Scientist: The target is a DUF3253 domain-containing protein from Pleosporales, and the binder is a 94-residue minibinder.

The target sequence is: MILDHDQEEILRKHLKALLGRRPYPKTICPSEVARALDQEELDKLECYDWRDCMENVRNLCWEMRAFGVVEVLQKGEVVKAKSIDEIIGPIRVRYHPDHRRQEMM

The starting binder is: NQVLQLQNVLKQRSRRIEALLRRRRARGGGLSAAQEARARRLIAQVEALKRQIDRVVRRLERTPPGSPRARRLFAEFIQLYEQIVSLYHQIAVV

In silico complex, binder last:
């Protein structure tokens, strides 16, 4: 599913809030973003439940990684893959250590 | 390389847009003629911007890293990238 601007902003708002509350080097899981959605937000995202939003949360995290805003990790290691399609299994996300000037993105 | 990563994200967005439009056309009722015309117009704008990105990337490849010219070209690349994302958001609501 592809999101419009307002739908992406719902996810981005929750993601930024969770990342902002998690002190470096701690991470969040994309599921924390999806589970933070209330019923009105789920309806607007056209998600039946939070699991339906997971692909979009992962895609958003990956784009933010490409902008240098976040790091994506697997098993405690920063991922070096070039495409999200190469990533199998759970990921963790945290703000990149130099991100403060780039978070405006 | 940040430019390469962002270009890969644009390729992913392009594939998702194409899949979305195929699914909507396959549904009963499909897209109206007005929706098809708007989608085609928006896609044409995306493709024109992608061609501009290709030109900027080629110039970046010939420019010393960290130079003032490289900074200006990267800023131009980001402006084009953001315009494409805005167009993808518009296609999503066609």
């Amino acid at each position: 599913m592809i999101l419009d601007h307002d739908q992406e902003e719902i996810l981005r708002k929750h993601l930024k809030a969770l990342l902002g509350r998690r002190p470096y080097p701690k991470t969040i899981c994309p599921s924390e973003v999806a589970r933070a959605l209330d019923q009105e937000e789920l309806d607007k995202l056209e998600c039946y439940d939070w699991r339906d939003c997971m692909e979009n949360v992962r895609n958003l995290c990956w784009e933010m990684r490409a902008f240098g805003v976040v790091e994506v990790l697997q098993k405690g290691e920063v991922v070096k893959a070039k495409s999200i399609d190469e990533i199998i299994g759970p990921i963790r996300v945290r703000y990149h250590p130099d991100h403060r000037r780039q978070e405006m993105m | 390389n940040q430019v390469l990563q962002l270009q890969n994200v644009l390729k992913q967005r392009s594939r998702r847009i194409e899949a979305l439009l195929r699914r909507r056309r396959a549904r009963g009722g499909g897209l109206s003629a007005a929706q098809e015309a708007r989608a085609r117009r928006l896609i044409a704008q995306v493709e024109a911007l992608k061609r501009q990105i290709d030109r900027v990337v080629r110039r970046l490849e010939r420019t010393p890293p960290g130079s003032p010219r490289a900074r200006r070209l990267f800023a131009e690349f980001i402006q084009l990238y953001e315009q494409i994302v805005s167009l993808y958001h518009q296609i999503a609501v066609v």

Where do they meet?

Colleague: The site includes the target's N-terminal stretch, with Ile2, Asp4, His5 and Glu8, a helix bearing Glu63, Ala66 and Phe67, and a patch from Lys82 to Asp85. The binder engages it with its first and third helices. All structures and outcomes here come from computation, and none from measurement.

Scientist: The first trial is His89Ala, in the binder's third helix. The histidine rests against target Asp4, His5 and Glu8, and hydrogen-bonds to that glutamate. What happens?

Colleague: The change is predicted to be deleterious, so the starting design remains the incumbent, our best so far. The variant's placement is too uncertain to describe contacts, though alanine cannot supply that side-chain hydrogen bond.

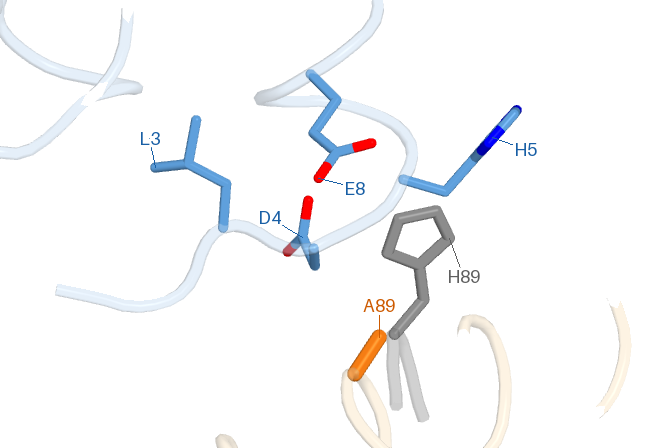
His89Ala is shown with the old side chain gray, the new one orange, and target Leu3, Asp4, His5 and Glu8 blue. The close-ups each come from a single predicted structure, whose polar contacts are dashed; the text counts only contacts that most of the models share.

Scientist: What about Val93Arg, near the end of that helix, where valine touches target Asp4?

Colleague: Predicted binding is much stronger, and this becomes the incumbent. Arginine also lies against Asp4, while binder Arg16 gains contact with target Asn59. A positive charge plausibly suits this acidic stretch, although no salt bridge appears.

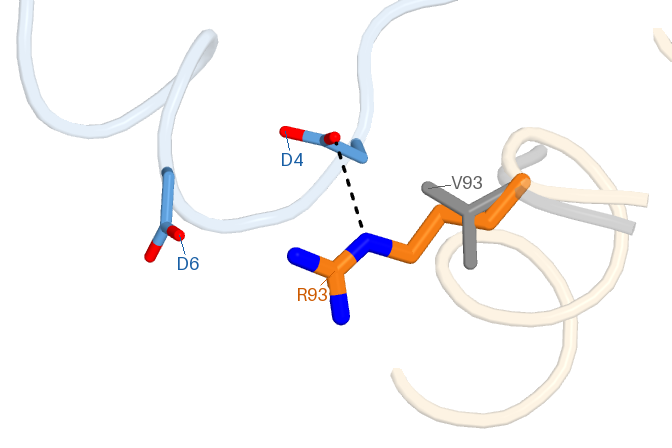
Val93Arg is shown with target Asp4 and Asp6.

Scientist: And if Arg93Lys replaces that arginine beside target Asp4?

Colleague: Predicted affinity is lower, so arginine stays. Lysine keeps both the charge and the Asp4 contact. Arginine's broad guanidinium group may matter, but the contacts don't explain the difference.

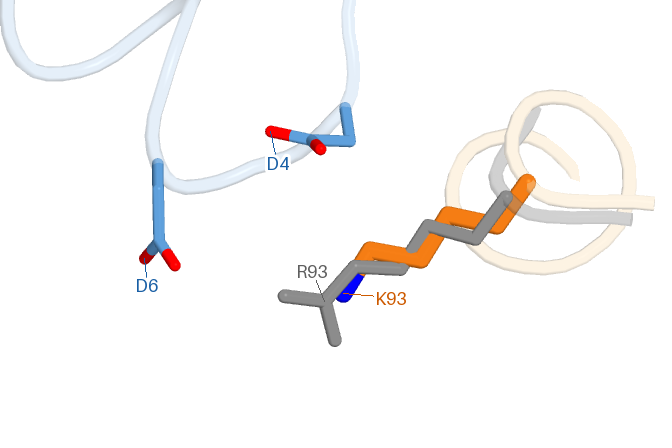
Arg93Lys appears beside target Asp4 and Asp6.

Scientist: In the binder's first helix, Arg16 leans on target Ile2 and Asn59. How does Arg16Asn fare?

Colleague: The modelled interaction gets weaker. Asparagine touches target Met1 and Ile2 but leaves Asn59, perhaps for lack of reach. Binder Gln12 also loses its hydrogen bond to target Ser83. New contacts from binder Leu4 to target Lys82 and binder Gln5 to target Arg65 apparently don't compensate.

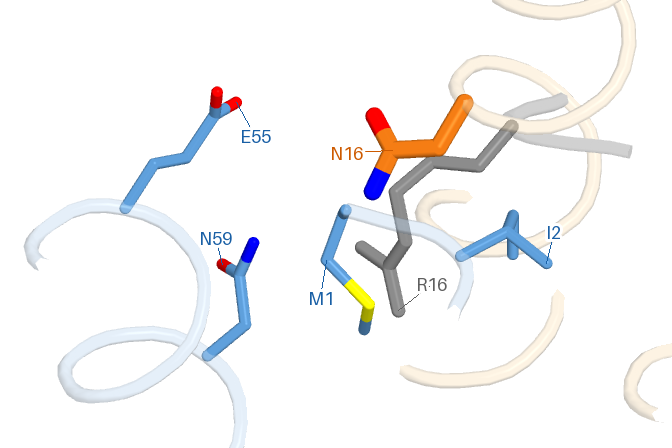
Arg16Asn is drawn with target Met1, Ile2, Glu55 and Asn59.

Scientist: Arg16Asp puts an acid in place of the same arginine, next to target Ile2 and Asn59. What follows?

Colleague: Predicted binding is weaker. Aspartate meets target Met1 and Ile2, with the same shifts elsewhere as asparagine. It also sits near target Glu55, which may repel it, though the uncharged asparagine suggests that repulsion isn't the whole explanation.

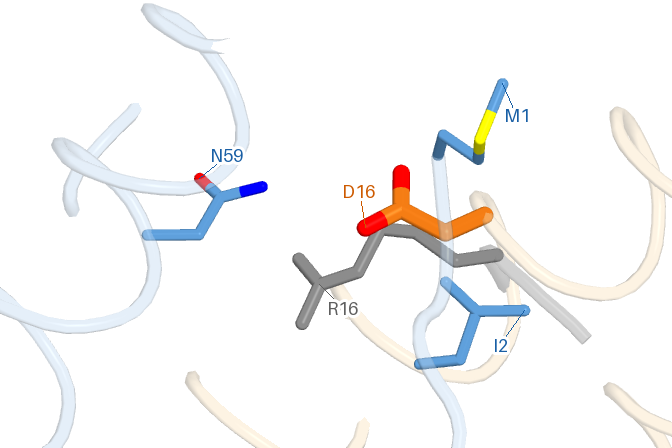
Arg16Asp is shown near target Met1, Ile2 and Asn59.

Scientist: Next door, binder Ile17 only grazes target Ile2. What does Ile17Ala do?

Colleague: It is predicted to be highly beneficial, and joins Arg93 in the incumbent. Alanine hardly reaches Ile2 either, but binder Arg16, Ile91 and Ala92 gain contacts with target Met1, Ile2 and Leu3, respectively. Replacing a beta-branched residue, one that forks close to the backbone, with a good helix former may help the binder settle against the target's N-terminus.

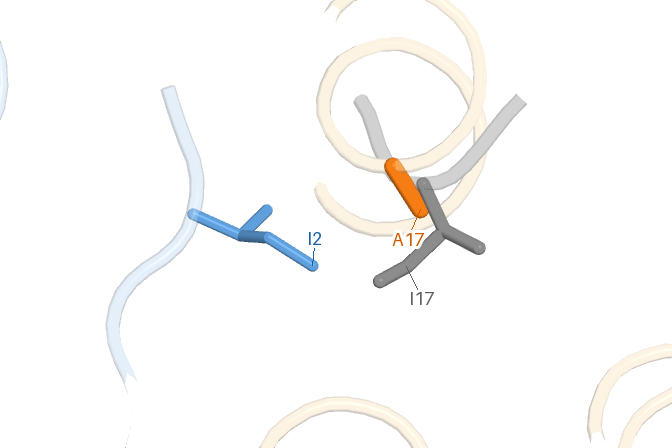
Ile17Ala appears with target Ile2.

Scientist: Binder Arg16 now touches target Met1, Ile2 and Asn59. How does Arg16Val compare?

Colleague: Predicted affinity is far lower. Valine keeps Met1 and Ile2 but loses Asn59. Binder Gln5 again gains a hydrogen bond to target Arg65, while binder Gln12 loses its bond to target Ser83. A short, beta-branched side chain probably costs both reach and helix stability.

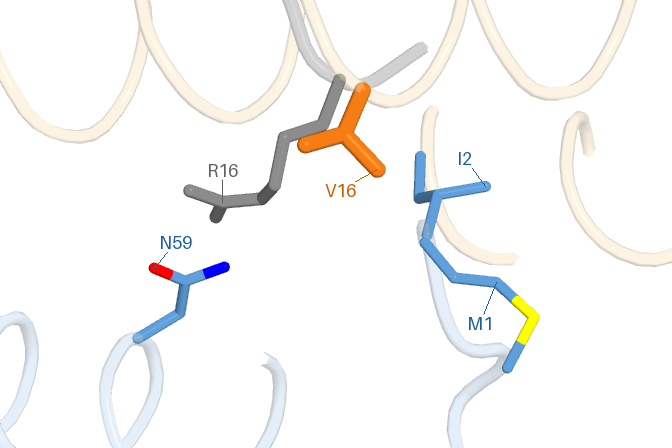
Arg16Val is drawn beside target Met1, Ile2 and Asn59.

Scientist: Arg15Glu reverses a first-helix charge that forms a salt bridge with target Asp85. What is the result?

Colleague: It is predicted to be neutral, and the incumbent keeps arginine. Glutamate puts a like charge near Asp85, and binder Arg16 leaves target Met1. Those contacts don't explain the tolerance, but the bridge may simply contribute little.

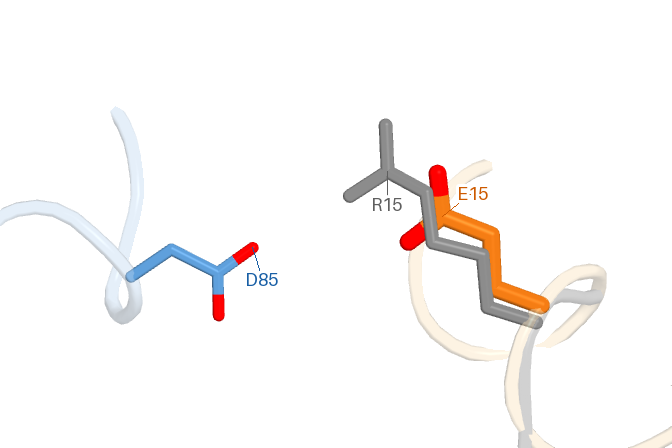
Arg15Glu is shown with target Asp85.

Scientist: What about His89Ser, replacing the ring that sits against target Asp4 and His5 and bonds to Glu8?

Colleague: The modelled interaction gets much weaker. Serine touches Asp4 and hydrogen-bonds to the backbone of target Leu3, but loses His5 and Glu8. Binder Leu20 and Ile91 also part from target Ile2, and binder Arg16 from target Met1. The new bond seems a poor substitute for the histidine's contacts.

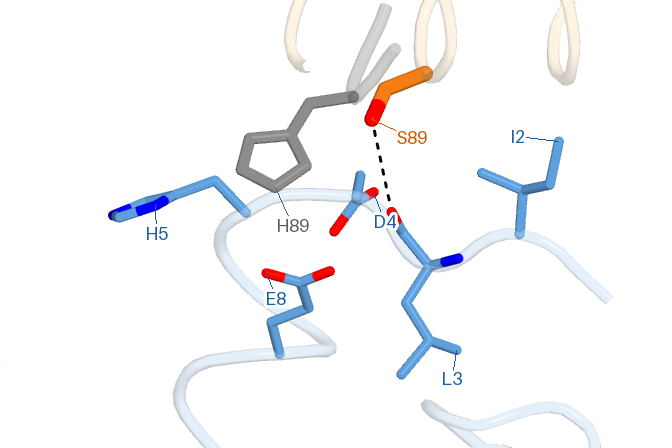
His89Ser appears with target Ile2, Leu3, Asp4, His5 and Glu8.

Scientist: Ile91Leu alters a third-helix residue that contacts target Ile2. How does it do?

Colleague: Predicted binding is about the same, so isoleucine stays. Leucine still meets Ile2, although binder Arg16 loses touch with target Met1 and Ile2. Either hydrophobic shape seems acceptable here.

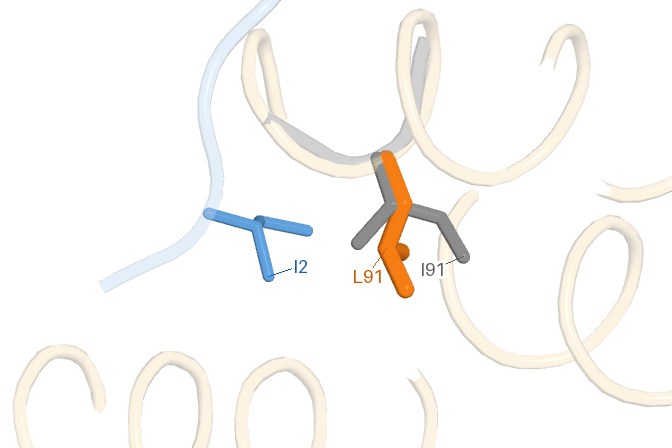
Ile91Leu is drawn next to target Ile2.

Scientist: At the start of the binder's first helix, Gln2 hydrogen-bonds to the backbone of target Ala66 and Phe67. What comes of Gln2Tyr?

Colleague: That change is predicted to be deleterious. Tyrosine lies against target Phe67 and Gly68 without those bonds, while binder Gln5 gains a hydrogen bond to target Arg65. Bonding to the backbone at the end of this target helix may be worth more than aromatic contact.

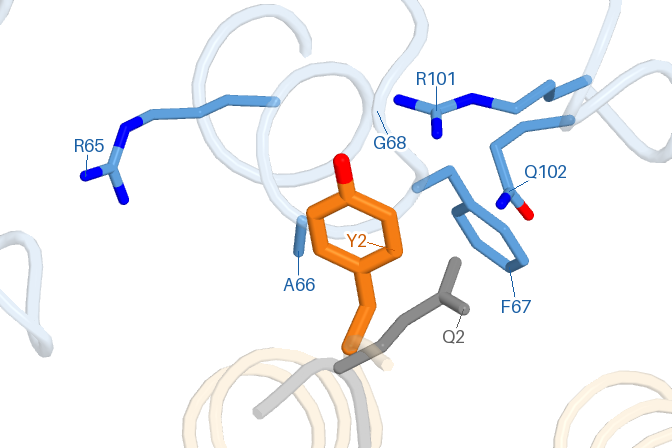
Gln2Tyr is shown with target residues including Arg65, Ala66, Phe67 and Gly68.

Scientist: His89Ile puts a hydrocarbon side chain where histidine meets target Asp4, His5 and Glu8. What is predicted?

Colleague: A large drop in modelled affinity. Isoleucine retains only Asp4, and the contacts that arrived with Ile17Ala disappear. Binder Arg93 gains hydrogen bonds to target Gln7 and the backbone of target Ile2, but these apparently cannot make up for the losses.

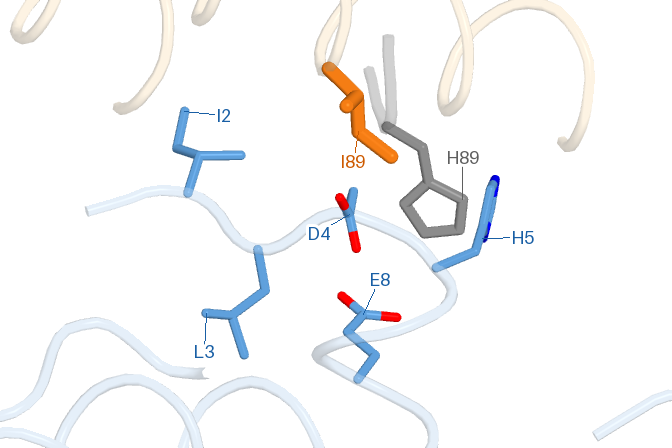
His89Ile is drawn among target Ile2, Leu3, Asp4, His5 and Glu8.

Scientist: Farther along the first helix, binder Leu20 rests on target Ile2. What about Leu20His?

Colleague: Predicted affinity is higher, and His20 enters the incumbent. Histidine still contacts Ile2, while binder Arg16 leaves target Met1. A flat, more polar ring might suit the edge of the site, but the contacts offer no clear reason for the gain.

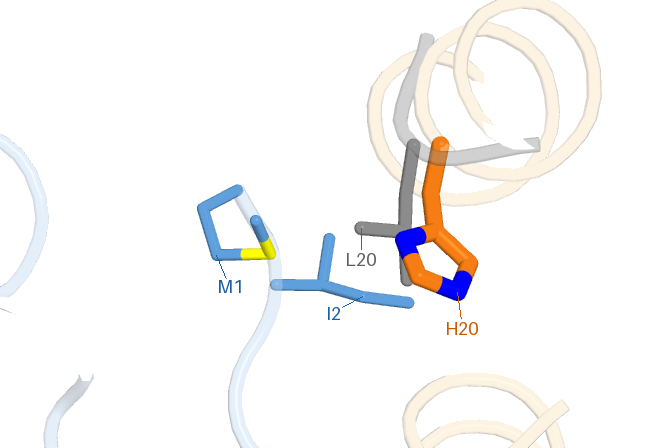
Leu20His appears beside target Met1 and Ile2.

Scientist: Ala17Met lengthens a binder side chain that just brushes target Ile2. Does it matter?

Colleague: The modelled interaction is essentially unchanged, and alanine stays. Methionine makes fuller contact with Ile2, so there is room for bulk. Both residues favor helices, which suggests that isoleucine's drawback is its branching more than its size.

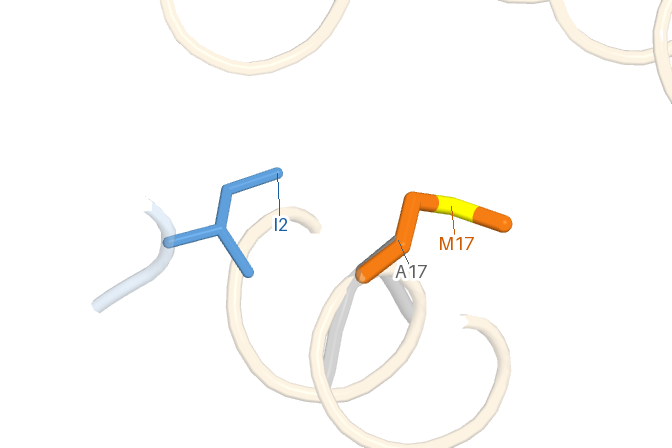
Ala17Met is shown with target Ile2.

Scientist: In this incumbent, binder Arg16 lies against target Asn59. How does Arg16Ser turn out?

Colleague: Predicted binding is weaker. Serine only skims target Ile2 and Asn59. Binder Asn8 gains contact with target Ser83, but hydrogen bonds vanish from binder Gln12 to that serine and from binder Gln2 to the backbone of target Phe67. The long arginine may help position the whole first helix.

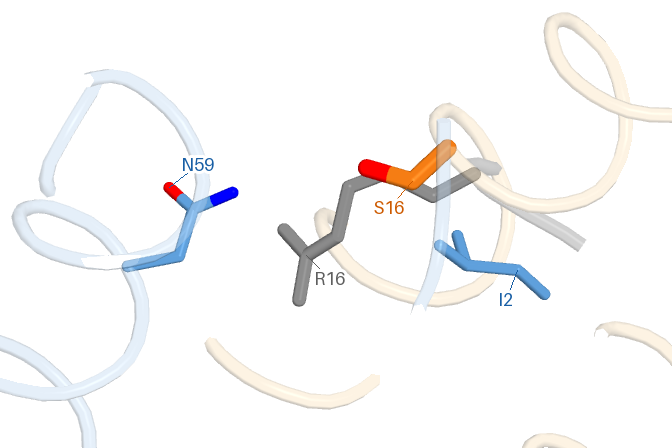
Arg16Ser is drawn with target Ile2 and Asn59.

Scientist: And His89Leu, where histidine touches target Asp4, His5 and Glu8 and bonds to the glutamate?

Colleague: It is predicted to be deleterious. Leucine keeps those neighbors but cannot form the hydrogen bond, which suggests that filling the space is insufficient. Binder Arg13 also comes near target Arg12, possibly adding repulsion.

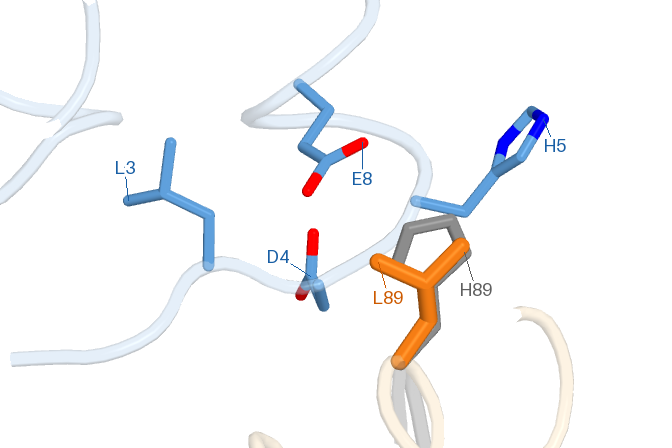
His89Leu appears with target Leu3, Asp4, His5 and Glu8.

Scientist: Early in the first helix, binder Leu4 touches target Lys82. What does Leu4Glu bring?

Colleague: Predicted affinity holds about level, so leucine remains. Glutamate forms a salt bridge with Lys82, but the cost of drawing charged groups away from water may cancel the benefit.

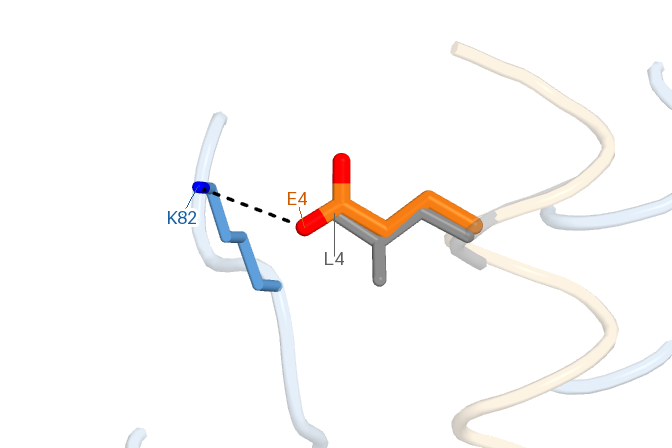
Leu4Glu is shown beside target Lys82.

Scientist: In the same helix, Leu6Ile reshapes a side chain lying against target Ala66 and Phe67. What happens?

Colleague: The change is predicted to be neutral and is not carried forward. Isoleucine touches the same residues, so this hydrophobic patch seems to accept either shape.

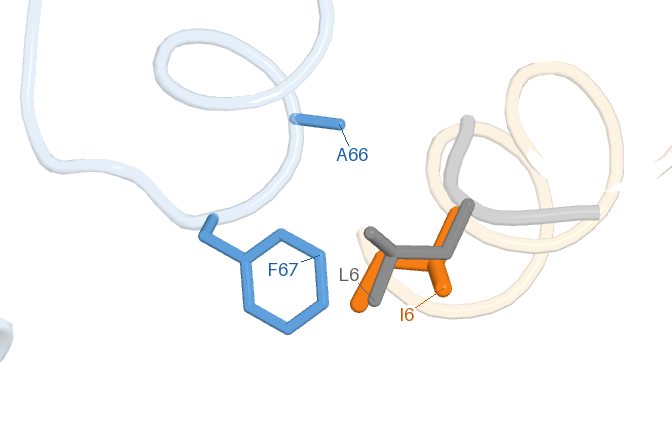
Leu6Ile is drawn with target Ala66 and Phe67.

Scientist: Binder Ile91 now makes only glancing contact with target Ile2. How about Ile91Val?

Colleague: Predicted binding hardly moves, and the incumbent stands. Valine rests against Ile2 despite being smaller. As with leucine, the exact hydrophobic shape appears unimportant.

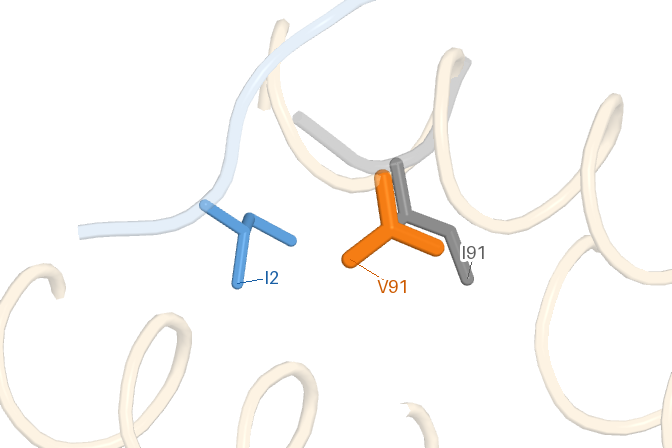
Ile91Val appears next to target Ile2.

Scientist: Which design is best overall?

Colleague: The one carrying Val93Arg, Ile17Ala and Leu20His. Its predicted binding is far stronger than the starting design's, and its interface is modelled with confidence.

Its sequence is: NQVLQLQNVLKQRSRRAEAHLRRRRARGGGLSAAQEARARRLIAQVEALKRQIDRVVRRLERTPPGSPRARRLFAEFIQLYEQIVSLYHQIARV

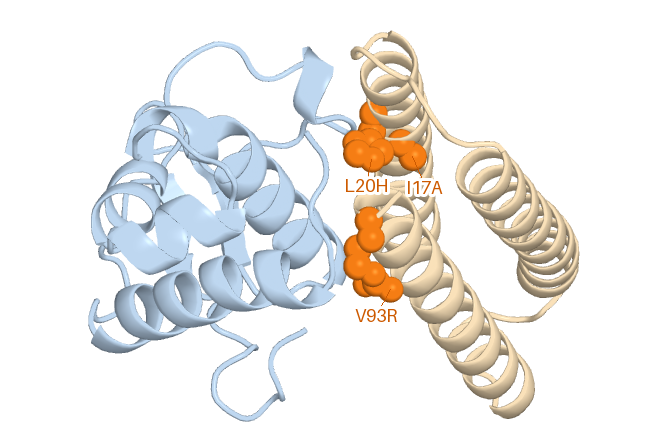
The final complex has the target in pale blue, the binder in pale orange, and side chains that differ from the start as orange spheres.

Scientist: So what does this target want from a binder?

Colleague: On the binder's third helix, the predictions favor His89, which both fits against the target and hydrogen-bonds to its Glu8, and arginine at 93 beside target Asp4. On the first helix, they favor Gln2 bonding to the target backbone, a long Arg16 reaching target Asn59, a helix former such as alanine or methionine at 17, and histidine at 20 against target Ile2.

Binder Arg13 forms salt bridges with target Glu8 and Glu63, and binder Tyr81 hydrogen-bonds to that Glu63, but no trial tests their importance. Similar hydrophobic residues are tolerated at binder positions 6 and 91, while making a salt bridge at 4 or breaking one at 15 has little predicted effect.

The predictions argue against small or aliphatic replacements for binder His89, shorter side chains at 16, tyrosine at 2, isoleucine at 17, and valine or lysine at 93.